A binder for this site on a bacterial peptidyl-prolyl cis-trans isomerase has two chemical problems to solve: filling a hollow lined with aromatic and aliphatic side chains, and satisfying the charges and exposed backbone around it. The binder here is a nanobody, and both chains are numbered sequentially.

Target: MSTDNVDELQVIDHTQGEGDEAVSGKSIVVHYSGWLYDEVGTDNKGSKFDSSLDRNDPFSFVLGAGMVIKGWDQGFAGMKVGGKRTLIIPADMGYGAAGAGGVIPPNATLVFEVELLEVRG

Starting nanobody: QVQLQESGGGLVQAGGSLRLSCAASGRTDKILVLGWFRQAPGTEREFVAAINIGLDATYYADSVKGRFTISIDKAKNTVYLQMNSLKPEDTAVYYCAAALHLIPRDNYEYWGQGTQVTVSS

A model of the two together, with the target as the first chain:
């Protein structure tokens, strides 16, 4: 069903951080906002589906542990605290044909704007 | 933690209506999505409807679109499922579920005990 030409993870750095580096195996704390991909939308953003900023609720996870979608496990690697990125995530590195929670449709390409807040052990 | 309690199930004739309620308690300020799932004997649990609380966005399985309406009373932390034009195939145990994040691969972390809906022909 997807007609976009996004077939691999795209990582676009906006701000280089100066703090600790996100490496696989470490717990990291992030802010994010997520949209469905829209080829003709501003910054390829379609419908917003979540934002930790809107809820003032930073999200934490162990990087590279398979606890999150593949696009996140790969897309945060190498960020330093204070850094900001856009991640454009094809469906096979996102939620695939199953989608998520009834909220993310099948085969959706995703756009995330992310910020690394903290690297923990 | 989050606790969910469903009510409003029962026996109804085909073509009839029921309204299910799900009262959420505990750390309800952290809930991103409240959803309804159902499971008939011998089948997998299936998605019915969901509401993203912060965005007031609603989502429906194709099998219930136009017949079911999800809504929320944020002051009471209670989500409702208005089920109209009920069919025998809607017979199932209906579960309320809460997701605090969509990013984890297991999105819905909290589940109610379920309420039986039986639609007779």
């Amino acid at each position: 069903m997807s007609t976009d030409n996004v077939d691999e993870l795209q990582v676009i750095d906006h701000t280089q951080g100066e703090g600790d580096e996100a490496v696989s195996g470490k717990s990291i704390v992030v802010h994010y906002s997520g949209w469905l991909y829209d080829e003709v939308g501003t910054d390829n953003k379609g419908s917003k589906f979540d934002s930790s900023l809107d809820r003032n609720d930073p999200f934490s996870f162990v990087l590279g542990a398979g606890m999150v979608i593949k696009g996140w496990d790969q897309g945060f690697a190498g960020m330093k605290v204070g850094g900001k990125r856009t991640l454009i995530i094809p469906a096979d590195m996102g939620y695939g044909a199953a989608g998520a929670g009834g909220v993310i449709p099948p085969n959706a390409t995703l756009v995330f704007e992310v910020e690394l807040l903290e690297v923990r052990g | 933690q989050v606790q969910l309690q469903e009510s409003g199930g029962g026996l109804v004739q085909a073509g009839g209506s029921l309204r299910l309620s799900c009262a959420a308690s505990g750390r309800t300020d952290k809930i991103l999505v409240l959803g309804w799932f159902r499971q008939a004997p011998g089948t997998e649990r299936e998605f019915v409807a969901a509401i993203n609380i912060g965005l007031d966005a609603t989502y429906y399985a194709d099998s219930v679109k136009g017949r079911f309406t999800i809504s929320i009373d944020k002051a009471k932390n209670t989500v409702y499922l208005q089920m109209n034009s009920l069919k025998p195939e809607d017979t199932a145990v209906y579960y309320c579920a809460a997701a605090l994040h969509l990013i984890p691969r297991d999105n819905y972390e909290y589940w109610g005990q379920g309420t039986q809906v039986t639609v007779s022909s």

All structures here are models, so read every effect on binding as a prediction rather than a measurement.

At the outset, the nanobody's CDR3 loop places I103 among target Y32, F59, V68, W72 and F112, while CDR1 meets target D50, R55 and D57. Each candidate is built on the best design so far, the incumbent, and compared with it. Mutations always refer to the nanobody.

What happens with N52D+R105K+Y108M? Predicted binding is reduced. The original residues, N52 in CDR2 and the others in CDR3, hydrogen-bond to the target backbone at F49, M67 and G101, respectively. The candidate has no reliable pose, so the fault cannot be located, and the starting design stays.

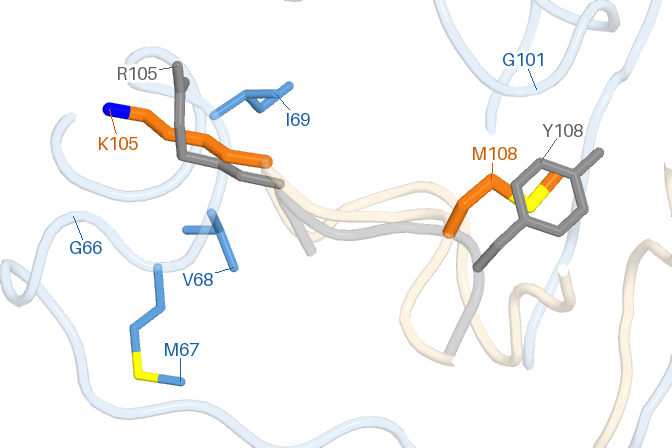
R105K and Y108M near target M67 and G101, with old side chains gray, new ones orange and target residues blue. Each close-up shows one of several predicted models, with close polar atoms joined by dashes; the discussion ignores those that don't recur across predictions.

How does L32N+I103V fare? The modelled interaction gets stronger, making this the incumbent. In CDR1, N32 turns a nonpolar contact with target D50 into a hydrogen bond. The pose shifts, and the smaller V103 lies against target F49, Y95, I104 and F112. An amide plausibly suits an aspartate neighbor better than leucine does, but either mutation could be responsible.

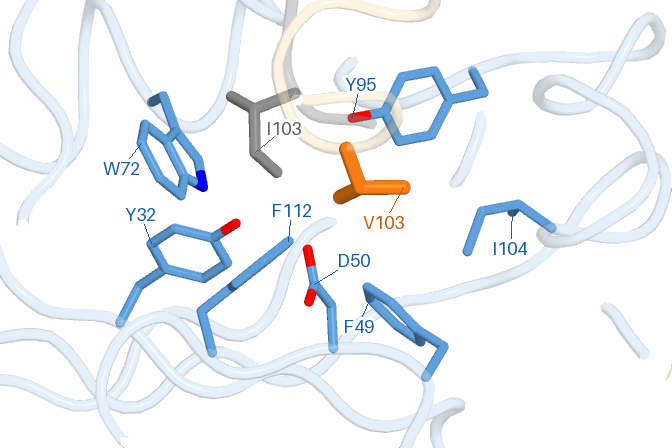
I103V among target F49, Y95, I104 and F112.

What about P104R alone? Predicted binding improves greatly, and the mutation is kept. Proline touched target Y32, F59 and W72; arginine retains only F59. The pose moves again, and nanobody K30 trades its salt bridge with target D57 for hydrogen bonds to R55 and N56. Removing proline's ring frees a backbone NH and may let the loop settle better.

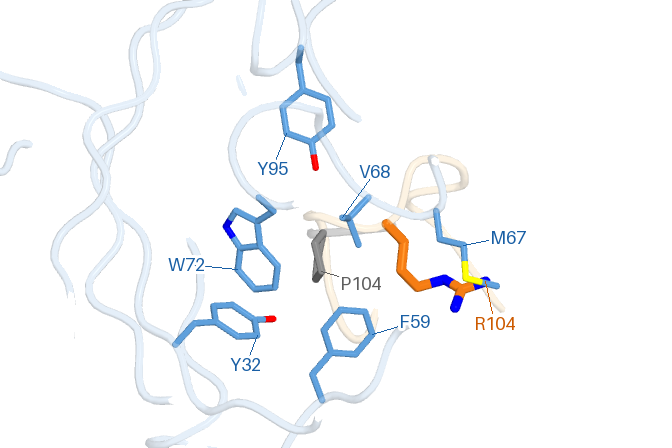
P104R beside target Y32, F59 and W72.

Where does H101L+Y108W lead? To a much weaker modelled interaction, with no dependable pose. In the incumbent, which stands, CDR3's H101 hydrogen-bonds to target Y32 and D57, and Y108 to the backbone of target G101. Leucine cannot make side-chain hydrogen bonds and tryptophan lacks the hydroxyl, so either may be costly.

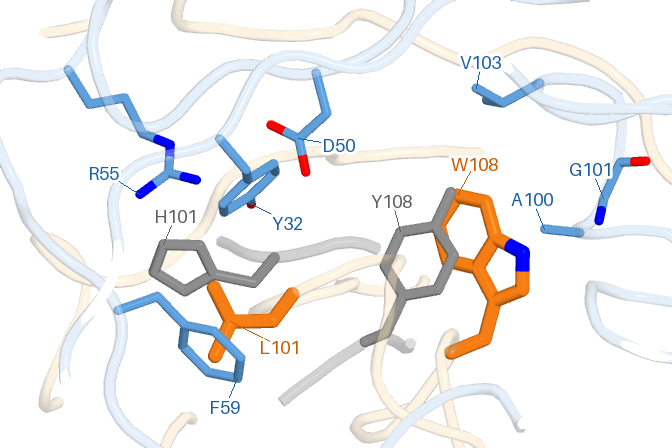
H101L and Y108W with target Y32, F59 and G101.

And R27W+V103L? Predicted binding falls, so neither is kept. In CDR1, R27 only grazed target D57, and tryptophan finds no lasting contact. L103 preserves valine's backbone bonds to target I69 and Y95, and reaches Y32 and V68 but loses F112. Leucine may fit the hollow less well, though its effect is not isolated.

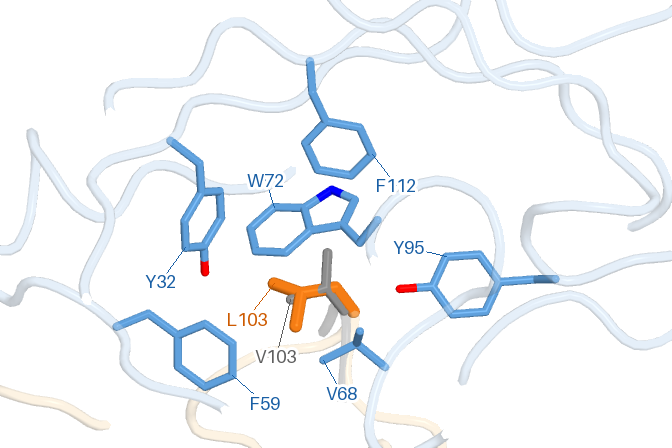
V103L among target Y32, V68, W72 and F112.

What does L55M+L100N do? Predicted binding is essentially unchanged, and the incumbent remains. In CDR2, M55 adds target D50 to leucine's contacts with K48 and F49, while CDR3's N100 adds hydrogen bonds to target R55 and D57. Meanwhile nanobody K30 swaps its hydrogen bonds for the earlier salt bridge, so gains and losses may cancel.

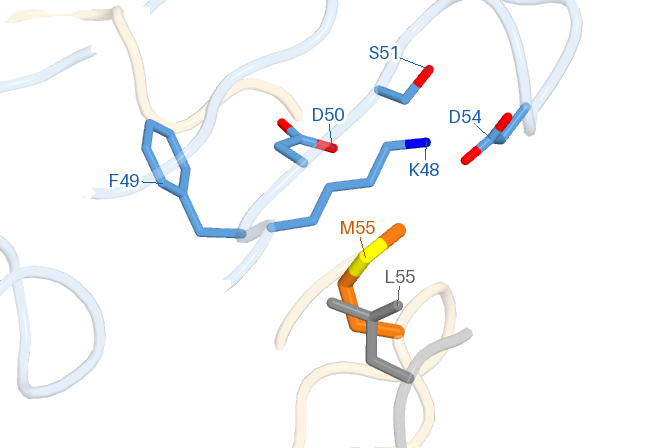
L55M beside target K48, F49 and D50.

How about N32Q+H101N? The modelled interaction weakens, and the pair is dropped. The longer Q32 hydrogen-bonds to target R55, giving up asparagine's bonds to D50 and the F49 backbone. N101 loses histidine's bonds to target Y32 and D57 and only brushes the surface. Either loss could matter.

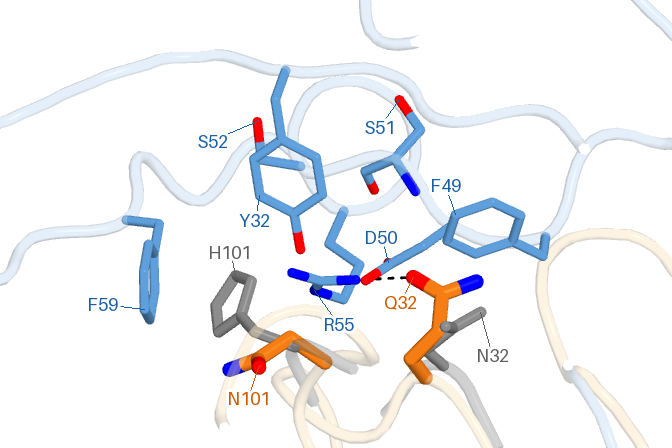
H101N and N32Q with target Y32, F49, D50 and R55.

What comes of K30R+H101N+L102F? Predicted binding improves, and all three are carried forward. R30 forms a salt bridge with target D57 in place of lysine's hydrogen bonds to the R55 and N56 backbone. In CDR3, F102 extends leucine's contact with target V103 to F49 and A100, and adds a backbone bond to D50. N101 again makes little contact, so histidine's bonds are dispensable in this setting. The ring and the charge pair are plausible, unseparated sources of the gain.

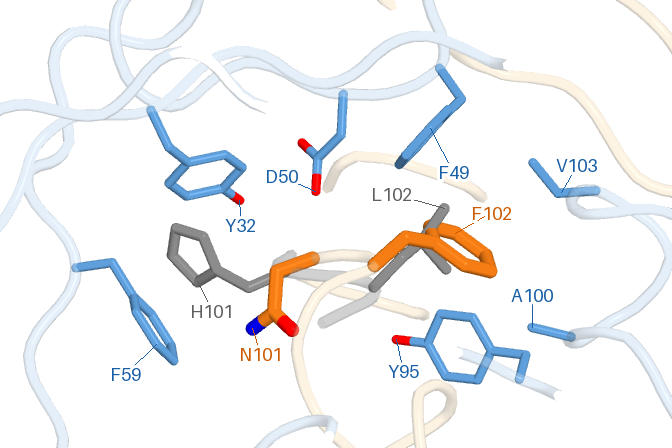
L102F and H101N with target F49, D50, A100 and V103.

What follows from R104Q+Y108L? Predicted binding drops sharply, leaving the incumbent in place. Q104 keeps arginine's contact with target F59 and its backbone bond to Y95. L108, however, loses tyrosine's hydrogen bond and close fit at target G101, and nanobody N107 lets go of target Y95. This points toward position 108, although the lost charge at 104 may also count.

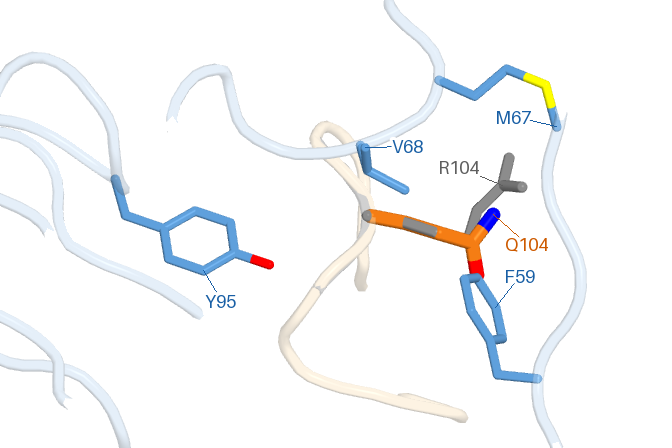
R104Q near target F59 and Y95.

How does the model respond to F102R+N107I? The interaction gets far weaker, no convincing pose emerges, and both are discarded. Arginine brings charge where F102 lay against nonpolar target F49, A100 and V103. Isoleucine removes the CDR3 amide that hydrogen-bonded to target Y95. Either mismatch might be enough.

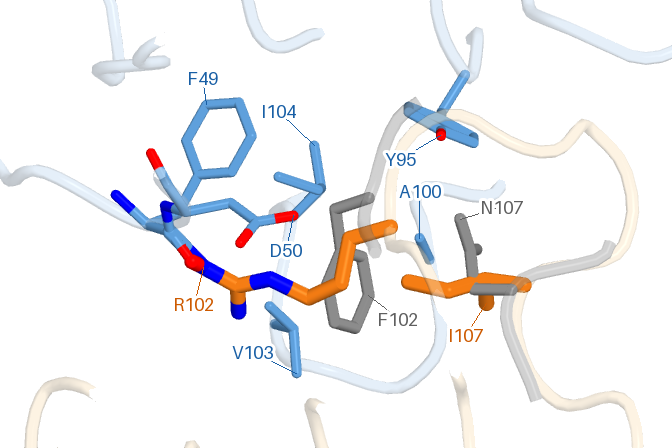
F102R and N107I with target F49, Y95, A100 and V103.

What about F102M+Y108F? Predicted binding is greatly reduced, so the incumbent holds. M102 keeps the backbone bonds and still meets target F49 and V103, but misses A100. F108, lacking only tyrosine's hydroxyl, loses the bond to target G101 and scarcely touches it, suggesting that the hydroxyl holds the ring there.

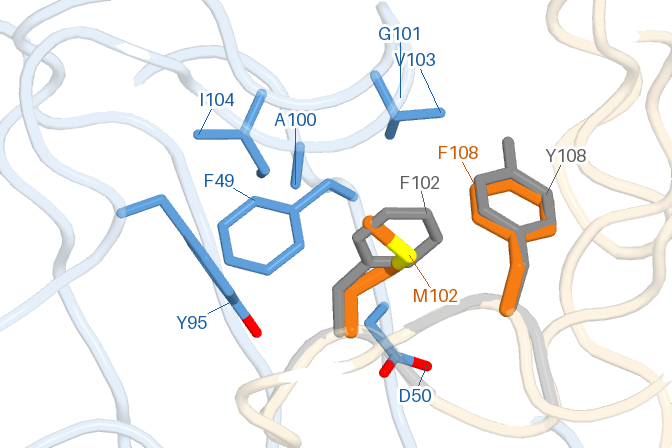
F102M and Y108F with target F49, A100, G101 and V103.

And R30K+N101H+F102M? The modelled interaction gets weaker, and the candidate is set aside. K30 and H101 recover their earlier hydrogen bonds, but the salt bridge to target D57 goes, and M102 loses contact with target V103. Methionine now figures in two losses, and the larger included Y108F, which fits a role for that hydroxyl.

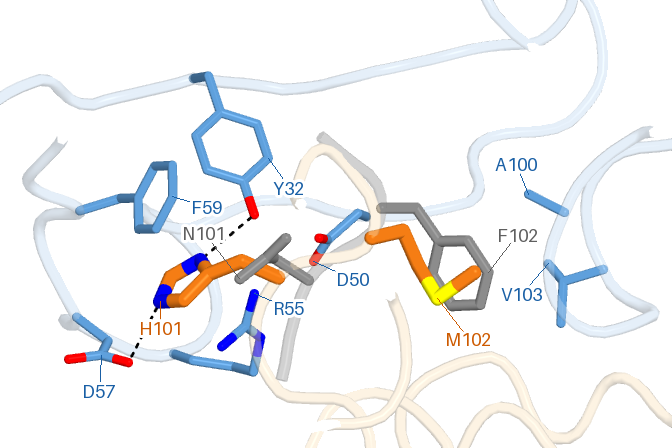
F102M and N101H with target Y32, D57, A100 and V103.

What does V33I do by itself? It reduces predicted binding, so valine stays. This CDR1 position touches target V103 with either side chain, and nanobody F102 even gains neighbors. The contacts do not explain the loss.

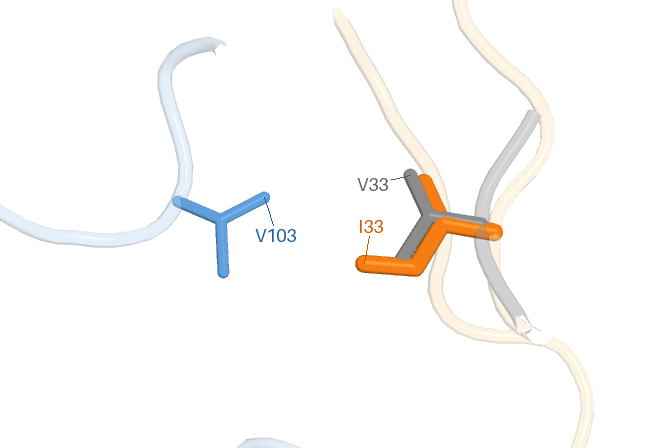
V33I beside target V103.

How does Y59W+V103I compare? Predicted binding is much reduced, and neither is adopted. In CDR2, W59 touches target V103 just as tyrosine did. I103 retains valine's contacts in the hollow and adds target V68. Crowding at either position is possible, but the contacts show no clear cause.

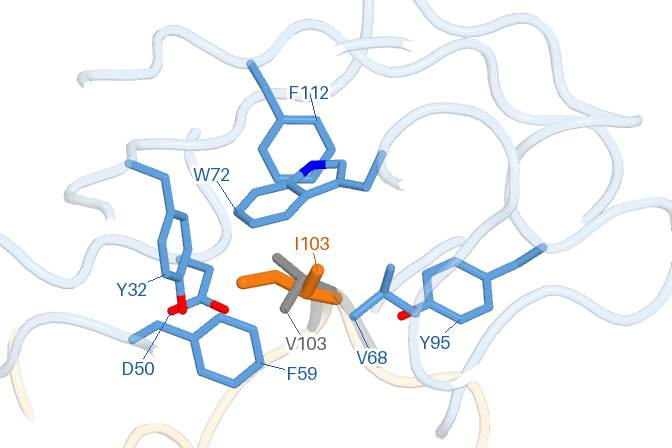
V103I among target Y32, F59, V68, W72 and F112.

What happens with R104W? The modelled interaction weakens, and arginine remains. Tryptophan keeps the contact with target F59 and the backbone bond to Y95, and spreads onto F61, M67 and V68. Covering more surface is evidently not enough; arginine's charge or flexibility may suit this spot better.

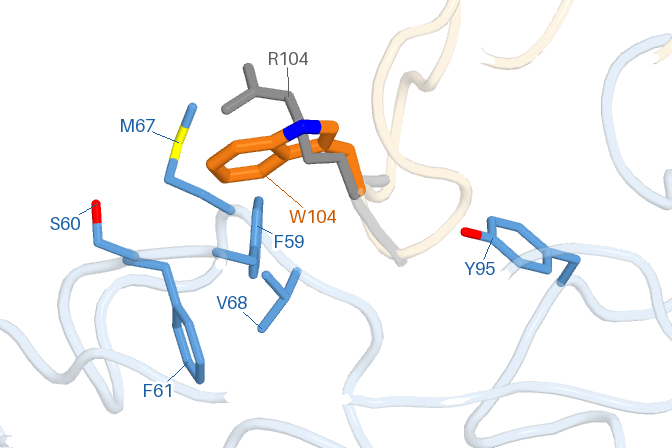
R104W with target F59, F61, M67 and V68.

Where does D29F+G54N lead? Predicted binding improves, giving a new incumbent. In CDR2, N54 reaches target D54, where glycine had no stable contact, and nanobody N32 regains its packing against target D50. In CDR1, F29 only skims the target, as aspartate did. Removing a negative charge near target D57 may help, but the credit cannot be divided.

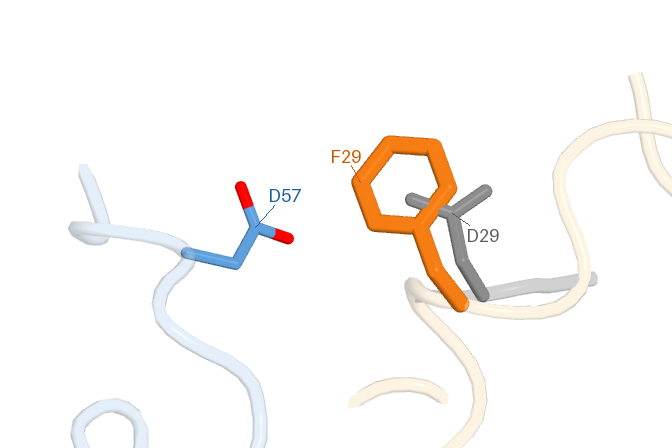
D29F near target D57.

What about N101Y+N107G? Predicted binding falls steeply, and the pair is rejected. Y101 makes much fuller contact than asparagine, lying against target Y32, R55 and F59 and hydrogen-bonding to D57. Yet G107 loses the bond to target Y95, as does the backbone of nanobody F102. Loosening around Y95 may outweigh the new contacts, or tyrosine may displace the loop.

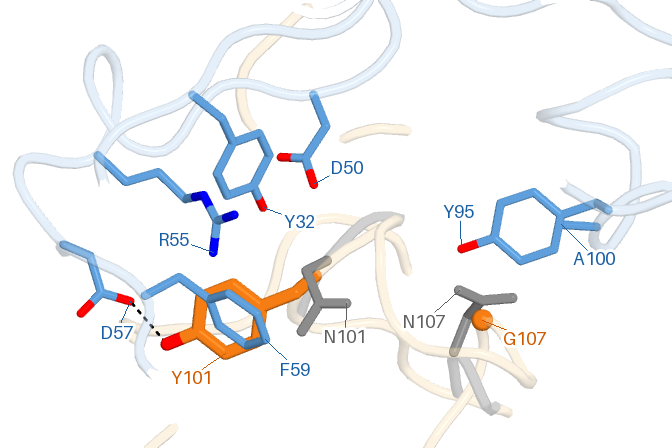
N101Y and N107G with target Y32, R55, D57 and Y95.

The best design overall carries D29F+K30R+L32N+G54N+H101N+L102F+I103V+P104R. Its modelled interface is confident, and its predicted binding is greatly improved over the start.

Final nanobody: QVQLQESGGGLVQAGGSLRLSCAASGRTFRINVLGWFRQAPGTEREFVAAININLDATYYADSVKGRFTISIDKAKNTVYLQMNSLKPEDTAVYYCAAALNFVRRDNYEYWGQGTQVTVSS

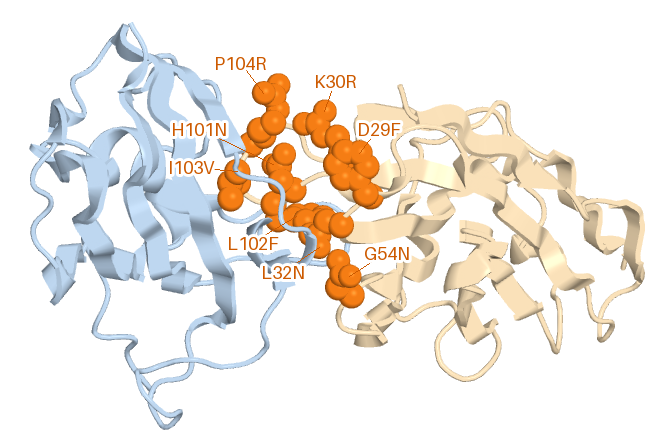
The final complex, with the target pale blue, the nanobody pale orange and side chains that differ from the start as orange spheres.

For this target, the predictions favor a CDR3 with compact valine at 103 in the aromatic hollow, phenylalanine at 102 against target F49, A100 and V103, and arginine at 104, the clearest single gain. Backbone hydrogen bonds from nanobody positions 102 to 105 reach target D50, M67, I69 and Y95. Around this core, the favored design has nanobody R30 paired with target D57, short amides at 32 and 54 beside target D50 and D54, N107 bonded to target Y95, and Y108 bonded to target G101.

The predictions disfavor proline or tryptophan at nanobody position 104 and isoleucine at 33. With less certainty, since these mutations came in combination, they also argue against enlarging the valine at 103 or replacing F102, N107 or Y108. Extra contact alone is a poor guide here, and the models favor preserving the hydrogen bonds that appear to hold the loop in place.